# A nanobody against a GNAT acetyltransferase

A tyrosine sits on a strand of the target, a GNAT-family acetyltransferase from Allokutzneria, offering a binder both an aromatic ring and backbone to pair with. The effects described here come from predicted structures and computed outcomes, so real binding may differ.

The target: MGGVQNGVRLRYMTEAEYESFRRRAVADYAAFNVEAGNWDAEGAPERAAAEQEKLLPHGIATPGHHLFTARDGDTVVGTLWIAERGEGTGRFAYIYEIHVAESLRGKGYGEAIMRAAEGEADALGVDTIKLNVHAHNAAARSLYTKLGYGEATILMTKRLT

The starting nanobody: QVKLQESGGGLVQPGGSLRLSCASSVPTSSIHFMGWYRQAPGKQRELVAGIYSSGSIYYADSVKGRFTISRDDAKNTVFLQMNSLTTEDTAVYYCNALSNDTDSATRYWGQGTQVTVSS

A model of the two together, with the target as the first chain:
């Protein structure tokens, strides 16, 4: 597959692009956990940075982690962070993050990046992609269902009283 | 399209040294990442050392202090100097390149070179 479907191509991040991605991803992860009620706002950015450091201890050079910009022609429209997990015949690709530039949302780029991620999984020699999505993220869940993703596990919660 | 040619493998006694070379058919300064993986019989292929176009370098913990990766852009070649070899270093060593050369991210592999460490 030489051509780009829907005009999106993946390219390996430069060091500068990685640093920009890292700052945004840390901020988004912190905000997500505060909004979800998992973390207090105080100290959240530092906690998020520490957790990302555990996942990417060598930054862009971390084995098994693949970090891309997504482009439509010359325009960077988003990023993809996908990793290899599991062993042997149980290897799979795990999507840690798909990001679409805010000004470019609602134009089909989320779907285009997801399809490119499937191509990356194929290039890695795996036949399974996994991801987590928050229950309230209806747009993302709808997209994944449209693309043929099924639910593997569901974390159920109930607050007592 | 990137073609990779490894050389420098062979048989060596414990404590000895070998130097692996990986020649690239395109300028190494244009390749996002070049590195060495190894695969011992019955084991998964593992990243041993790598160098990014920026000059950033990675070493696996098992080889730190013993192996040195370097890049000579005038020769379009990446080298792996392997010192203080042990029998646990016995494997097929593969050169790997990650490139944006097709305007899309692409992976390339060499054919591999055998390194055998035995007394």

Numbering runs sequentially along each chain, without an antibody scheme. The nanobody's CDR3 lies along the target strand from Arg9 to Tyr12, while CDR2 meets the target's Glu15 and its loop from His58 to Pro63. Each trial edits the parent, the best design so far. Edited residues are always the binder's, and the residues they touch are the target's.

## CDR3 and the Tyr12 strand

The first trial puts leucine in place of Asp103, which rests against Arg9, and tyrosine in place of Ala105, which pairs with Leu10's backbone and touches Arg11, Tyr12 and Phe68. Does predicted binding improve? No, it regresses sharply. The model cannot place the binder reliably; tyrosine may be too large for the alanine's niche.

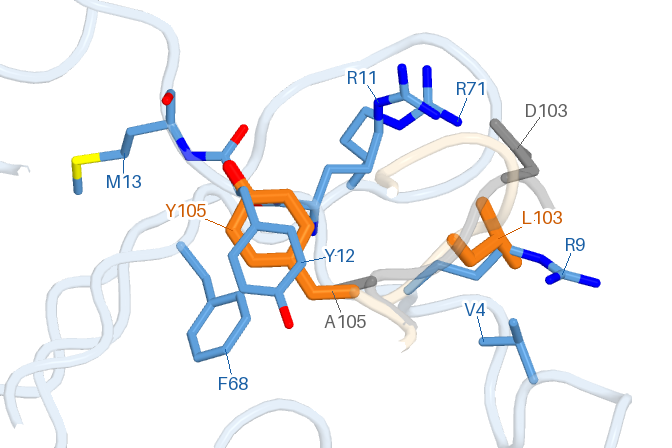
Tyr105 and Leu103 on the parent's pose near target Arg9, Tyr12 and Phe68, with old side chains gray, new ones orange and target residues blue. These views use one predicted model apiece and draw its polar contacts as dashes; the text counts only contacts that most of the models share.

Next come valine in place of Ser99 and arginine in place of Thr106, both of which only graze Tyr12. Is predicted affinity lost or gained? It is gained, by a wide margin, and this becomes the parent. Val99 stays peripheral, but Arg106 forms a salt bridge with Glu120 and leans on Ala123. The binder shifts, bringing its Phe33 and Tyr37 against target Ala61. Both charge pairing and the new seating may contribute.

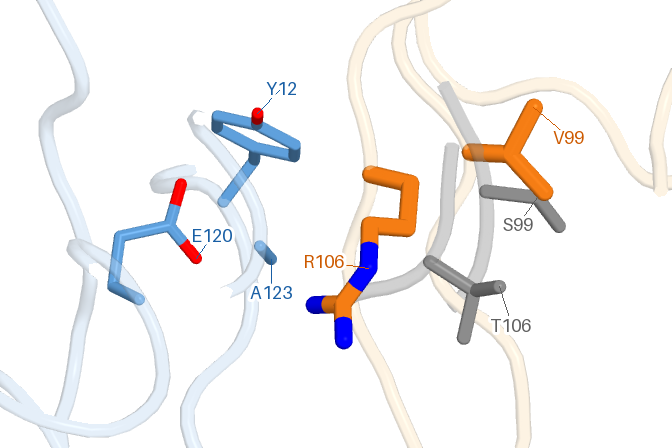
Arg106 and Val99 with target Tyr12, Glu120 and Ala123.

Leu98 now touches Tyr12 and Ile60, Asn100 hydrogen-bonds to Tyr12's backbone, and Arg107 bonds to backbone at Tyr12, Ile60, Thr62 and His65. How do tryptophan, proline and glutamine in their respective places rate for predicted affinity? Strongly negative. No dependable pose emerges, plausibly because added bulk, a constrained backbone and a shorter side chain disturb this network together.

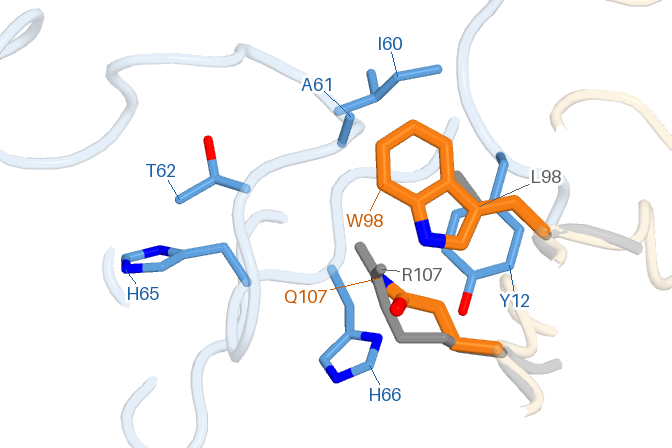
Gln107 and Trp98 on the parent's pose, near target Tyr12, Ile60, Thr62 and His65.

## The Glu15 and Glu120 flanks

What about phenylalanine in place of His32, which bonds to Met13's backbone and touches Thr14, with isoleucine in place of Arg106, Glu120's partner? Is binding predicted to strengthen? No, it appears far weaker. The complex is left uncertain, and neither new side chain could make its predecessor's polar bond.

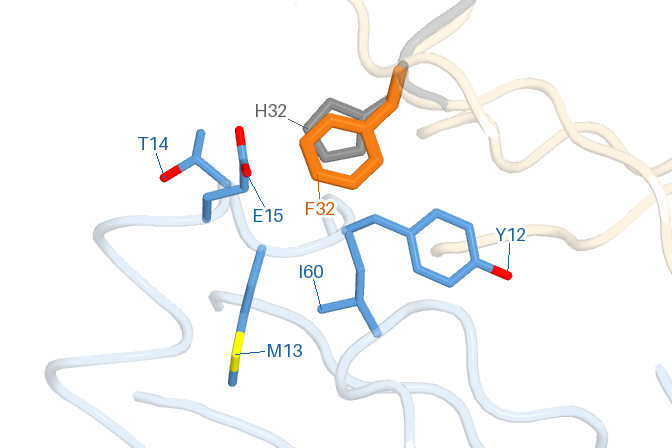
Phe32 on the parent's pose, beside target Tyr12, Met13 and Thr14.

Another trial puts phenylalanine in place of Ser56, a hydrogen-bond partner of Glu15, valine in place of Leu98 against Tyr12 and Ile60, and tyrosine in place of Ser104, which brushes Leu10. Any predicted benefit? None; the set is a heavy liability. There is no trustworthy pose to inspect, though phenylalanine cannot replace a hydroxyl beside a carboxylate.

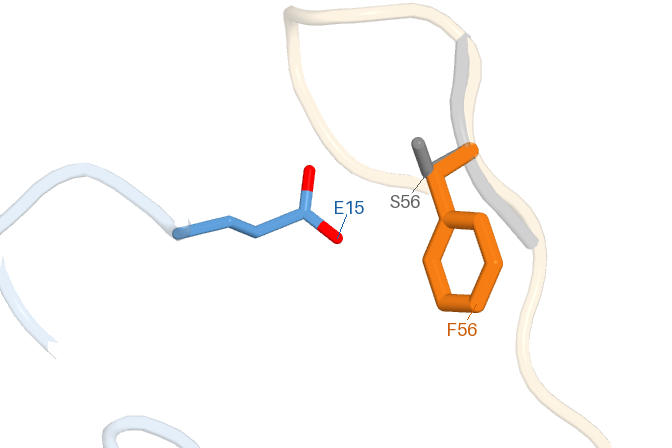
Phe56 on the parent's pose, beside target Glu15.

Tyr52 lies against Glu15 and Ile60, Ser54 bonds to Glu15, and Arg106 pairs with Glu120. Would histidine, glutamine and glycine in their respective places outperform the parent? No, they are predicted to fall far short. His52 touches Ile60 and Ala61, Gln54 meets Glu15 without bonding, and Gly106 has no salt bridge. The binder shifts, perhaps because both flanks loosen at once.

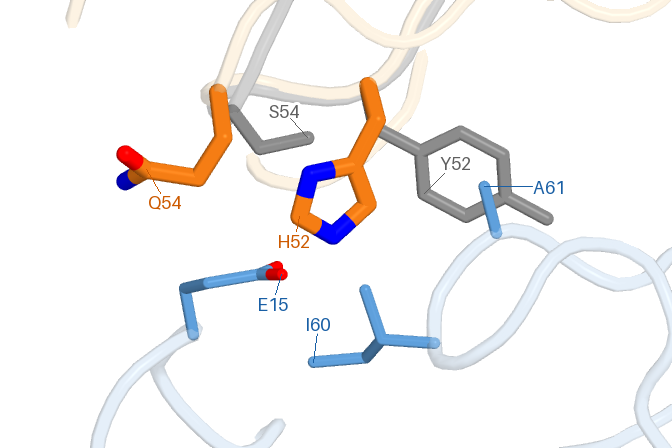
His52 and Gln54 near target Glu15, Ile60 and Ala61, with the parent overlaid on the variant's pose.

## CDR2 and the Ile60 loop

Serine goes in place of Tyr52, the neighbor of Glu15 and Ile60; histidine in place of Tyr58, which skims the target's His58; and asparagine in place of Arg106, which reaches Glu120. Is this an improvement in predicted binding? No, a regression. The new histidine meets Pro63 in a shifted pose, but Ser52 hardly reaches Ala61 and the salt bridge goes. Those losses probably outweigh the gain.

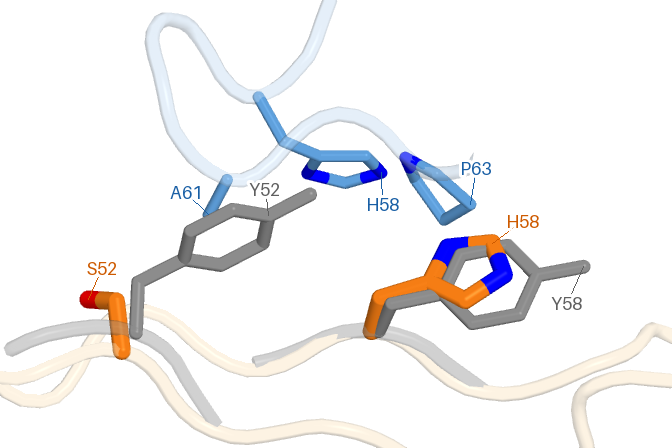
Binder Ser52 and His58 near target His58, Ala61 and Pro63, with the parent overlaid on the variant's pose.

Now consider phenylalanine in place of Tyr52, against Glu15 and Ile60, and alanine in place of Ser53, which has no lasting contact. Does computed affinity fall or rise? It rises, and both edits carry forward. Phe52 keeps the same neighbors and Ala53 stays clear of the target, so the contacts do not explain the gain.

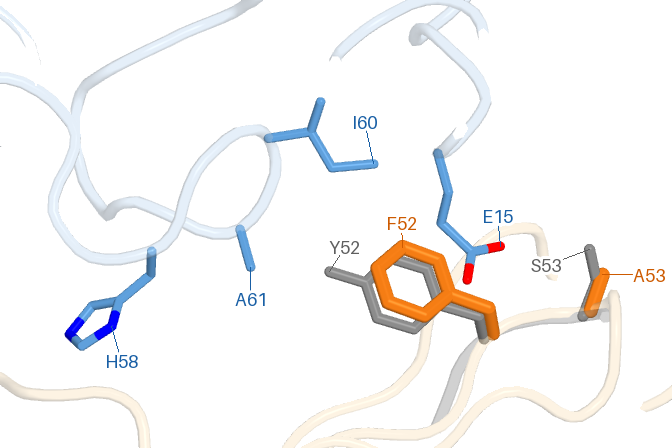
Phe52 and Ala53 with target Glu15, His58, Ile60 and Ala61.

The following trial puts histidine in place of Ser54, bonded to Glu15, and alanine in place of Asn100, which touches Arg11 and bonds to Tyr12's backbone. Positive, negative or null for predicted affinity? Very negative, most likely. His54 only grazes Glu15, Ala100 loses touch, and the binder's Ser56 also releases Glu15 as the pose moves. Losing both polar anchors together may be the cause.

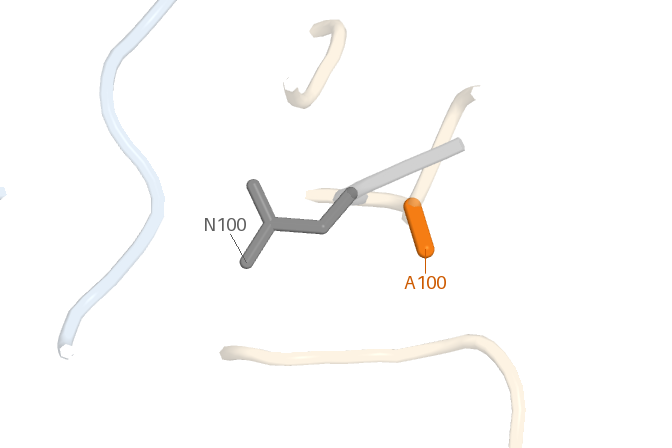
Ala100, with the parent overlaid on the variant's pose and no target residue near enough to draw.

Arginines go in place of Phe52, against Glu15 and Ile60, and Ser54, bonded to Glu15, with leucine in place of Tyr58 at the edge of the target's His58. Is binding predicted to be stronger? No, it appears comparable, and the parent stays. Arg52 touches Glu15, Arg54 finds no steady partner, and neither forms a salt bridge. Leu58 settles against His58, possibly offsetting the lost hydrogen bond.

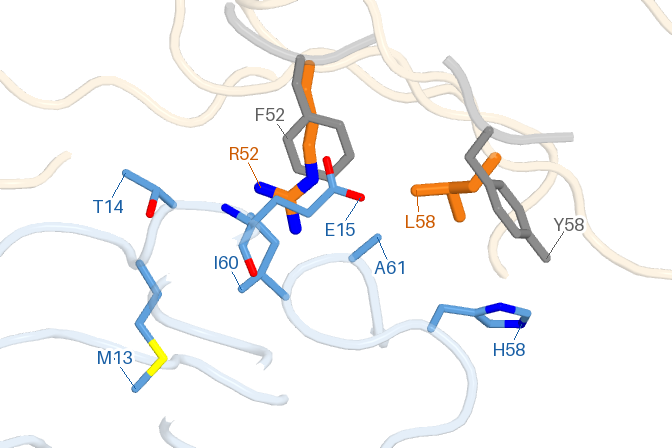
Arg52 and Leu58 with target Glu15, His58 and Ile60.

## Around the Tyr12 ring and backbone

Phenylalanine in place of His32, which bonds to Met13's backbone, is next paired with serine in place of Asp101, whose backbone bonds to Arg11. Is any binding benefit expected? None, and the cost is large. Phe32 touches Tyr12, Thr14 and Ile60, but both hydrogen bonds vanish. Extra nonpolar contact seems a poor substitute for them.

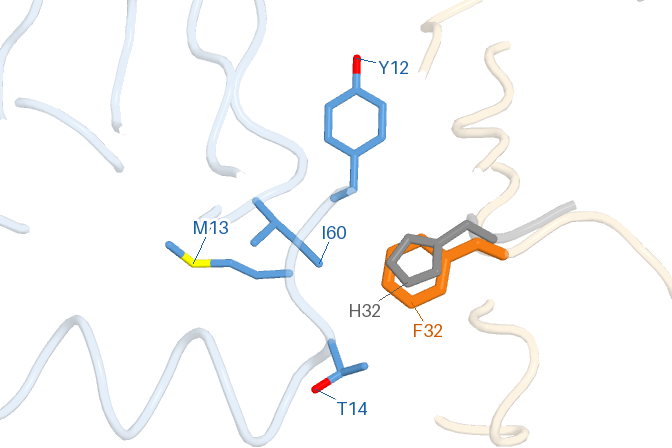
Phe32 with target Tyr12, Met13, Thr14 and Ile60.

Take isoleucine in place of Leu98, against Tyr12 and Ile60, and leucine in place of Arg107, which touches His66 and bonds to backbone at Tyr12, Ile60 and Thr62. Does this beat the parent? No, it is predicted to underperform badly. Ile98 keeps only Tyr12, and Leu107 merely brushes Tyr12 and His66. Losing arginine's reach and hydrogen-bond donors is a likely reason.

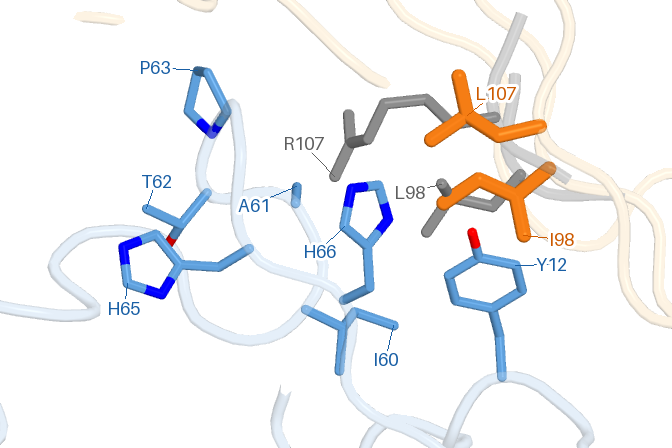
Leu107 and Ile98 with target Tyr12, Ile60, Thr62 and His66.

Then comes tyrosine in place of Leu98, again beside Tyr12 and Ile60, with glutamate in place of Ser104, just touching Leu10. Does modelled binding improve? No, it drops steeply. Glu104 gains a salt bridge with Arg9, yet the binder shifts and its His32 leaves Met13 and Thr14. The larger ring at 98 may unseat it.

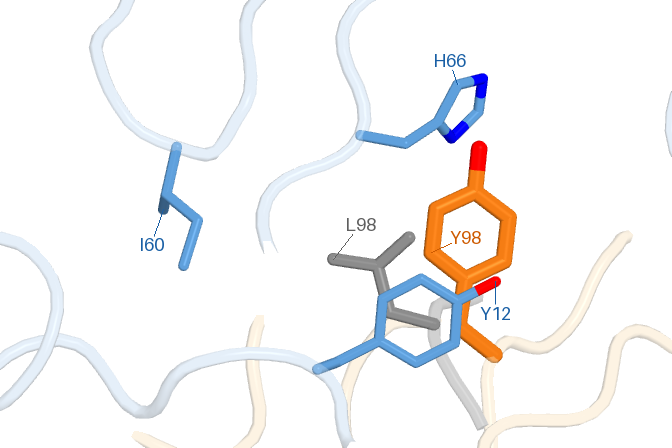
Tyr98 with target Tyr12, Ile60 and His66.

Isoleucine goes in place of Asn100, bonded to Tyr12's backbone, and serine in place of Ala105, nestled against Tyr12 and Phe68. Is predicted affinity lost or gained? Much is lost. Ile100 touches Arg11 and Thr14, while Ser105 takes up a bond to Tyr12's backbone but leaves Phe68. That bond apparently cannot make up for the original arrangement.

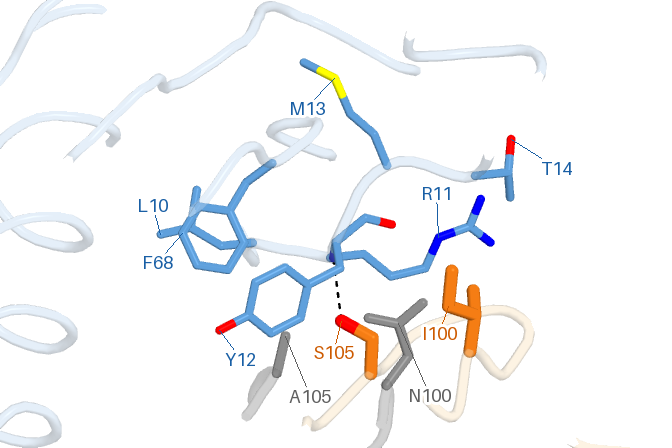
Ser105 and Ile100 with target Arg11, Tyr12, Thr14 and Phe68.

How should we rate arginine in place of Asn100, bonded to Tyr12, and glutamate in place of Asp101, bonded to Arg11? For predicted affinity, strongly negative. The model settles on no convincing pose. Longer side chains may crowd the strand, and Arg100 would bring positive charge near the target's Arg11.

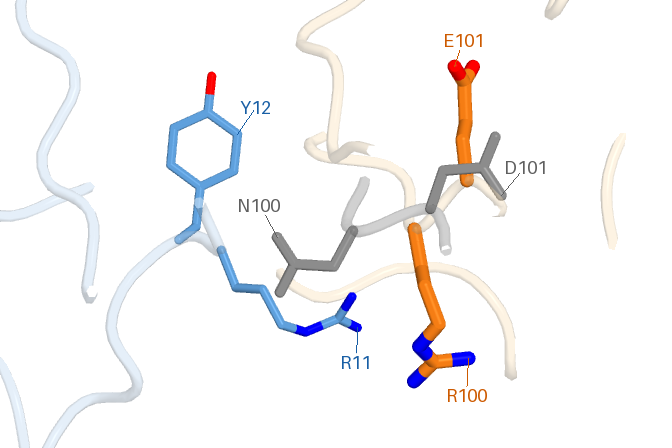
Arg100 and Glu101 on the parent's pose, beside target Arg11 and Tyr12.

## The edges of CDR2 and CDR3

Leucine goes in place of Ile57, which has no stable contact, and arginine in place of Val99, which grazes Tyr12. Is stronger binding predicted? No, it appears weaker. Contacts are essentially unchanged and offer no explanation; the effect could lie within the nanobody itself.

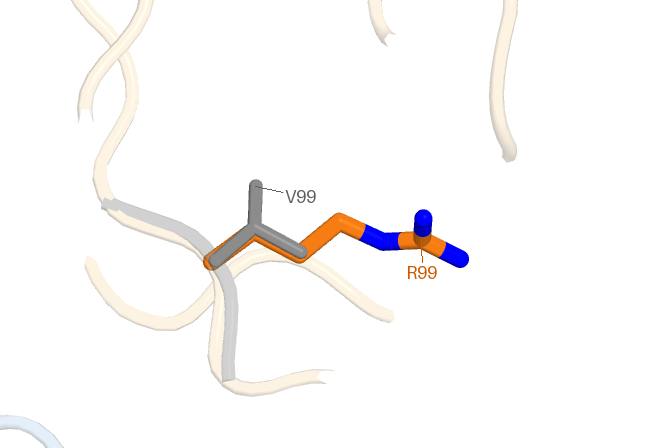
Arg99, with no target residue near enough to draw.

Isoleucine goes in place of Tyr58, at the fringe of the target's His58, and threonines in place of Asp101, backbone-bonded to Arg11, and Asp103, now without a steady partner. Any predicted benefit? Yes, and all three edits are kept. Ile58 rests against His58, Thr101 preserves the backbone bond, and Thr103 brushes Arg9. The binder's Arg107 rearranges to pair with Glu120. Closer packing may help, but no single edit can be credited.

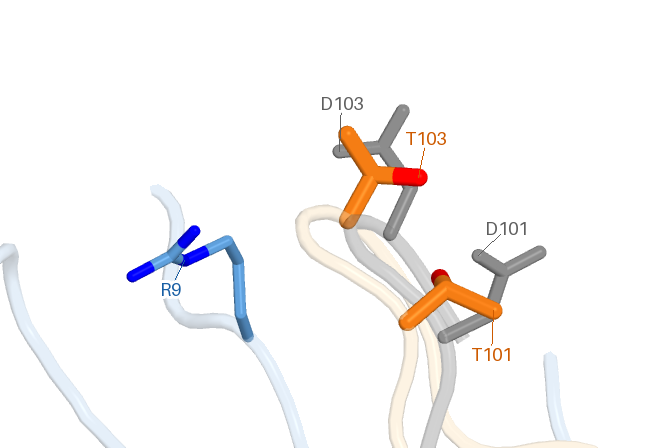
Thr101 and Thr103 with target Arg9.

## What this target wants

That last variant is the best overall, predicted to bind far better than the start, with a confidently modelled interface. It carries Phe52, Ala53, Ile58, Val99, Thr101, Thr103 and Arg106.

Its sequence: QVKLQESGGGLVQPGGSLRLSCASSVPTSSIHFMGWYRQAPGKQRELVAGIFASGSIIYADSVKGRFTISRDDAKNTVFLQMNSLTTEDTAVYYCNALVNTTTSARRYWGQGTQVTVSS

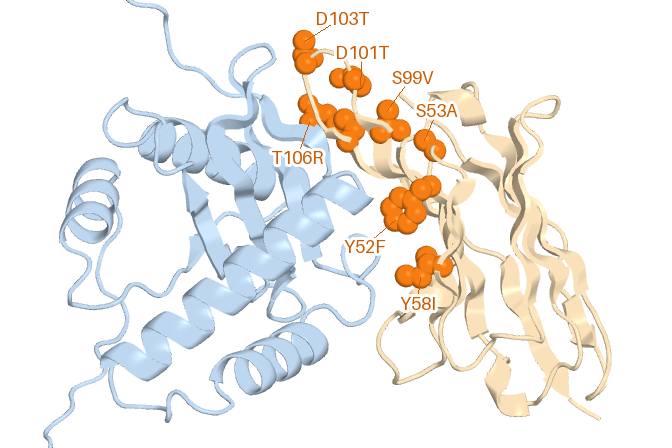
The final complex, with the target pale blue, the binder pale orange and side chains changed from the start as orange spheres.

The predictions favor a binder that hydrogen-bonds to the target's backbone from Arg9 to Met13, here through Thr102, Thr101, Asn100 and His32. Around the target's Tyr12 they favor leucine at binder position 98, a small alanine at 105 and arginine at 107, which also reaches His66 and Glu120. Arginine at 106 arrives with a large predicted gain, and every variant replacing it fares worse, although it is not among the final model's main contacts.

On the other flank, the favored binder offers small hydroxyls at 54 and 56 to the target's Glu15, phenylalanine at 52 to Ile60, and an aliphatic side chain at 58 to His58. Its Phe33, Tyr37 and Leu47 cover target Ala61.

Because edits come in groups, the cautions are inferences. The predictions discourage reshaping position 98, enlarging 105, and trading the polar groups of His32, Asn100 or Arg107 for nonpolar ones. Added charge alone is no promise of stronger predicted binding: even a new salt bridge can accompany a large loss when the binder slips from its backbone bonds.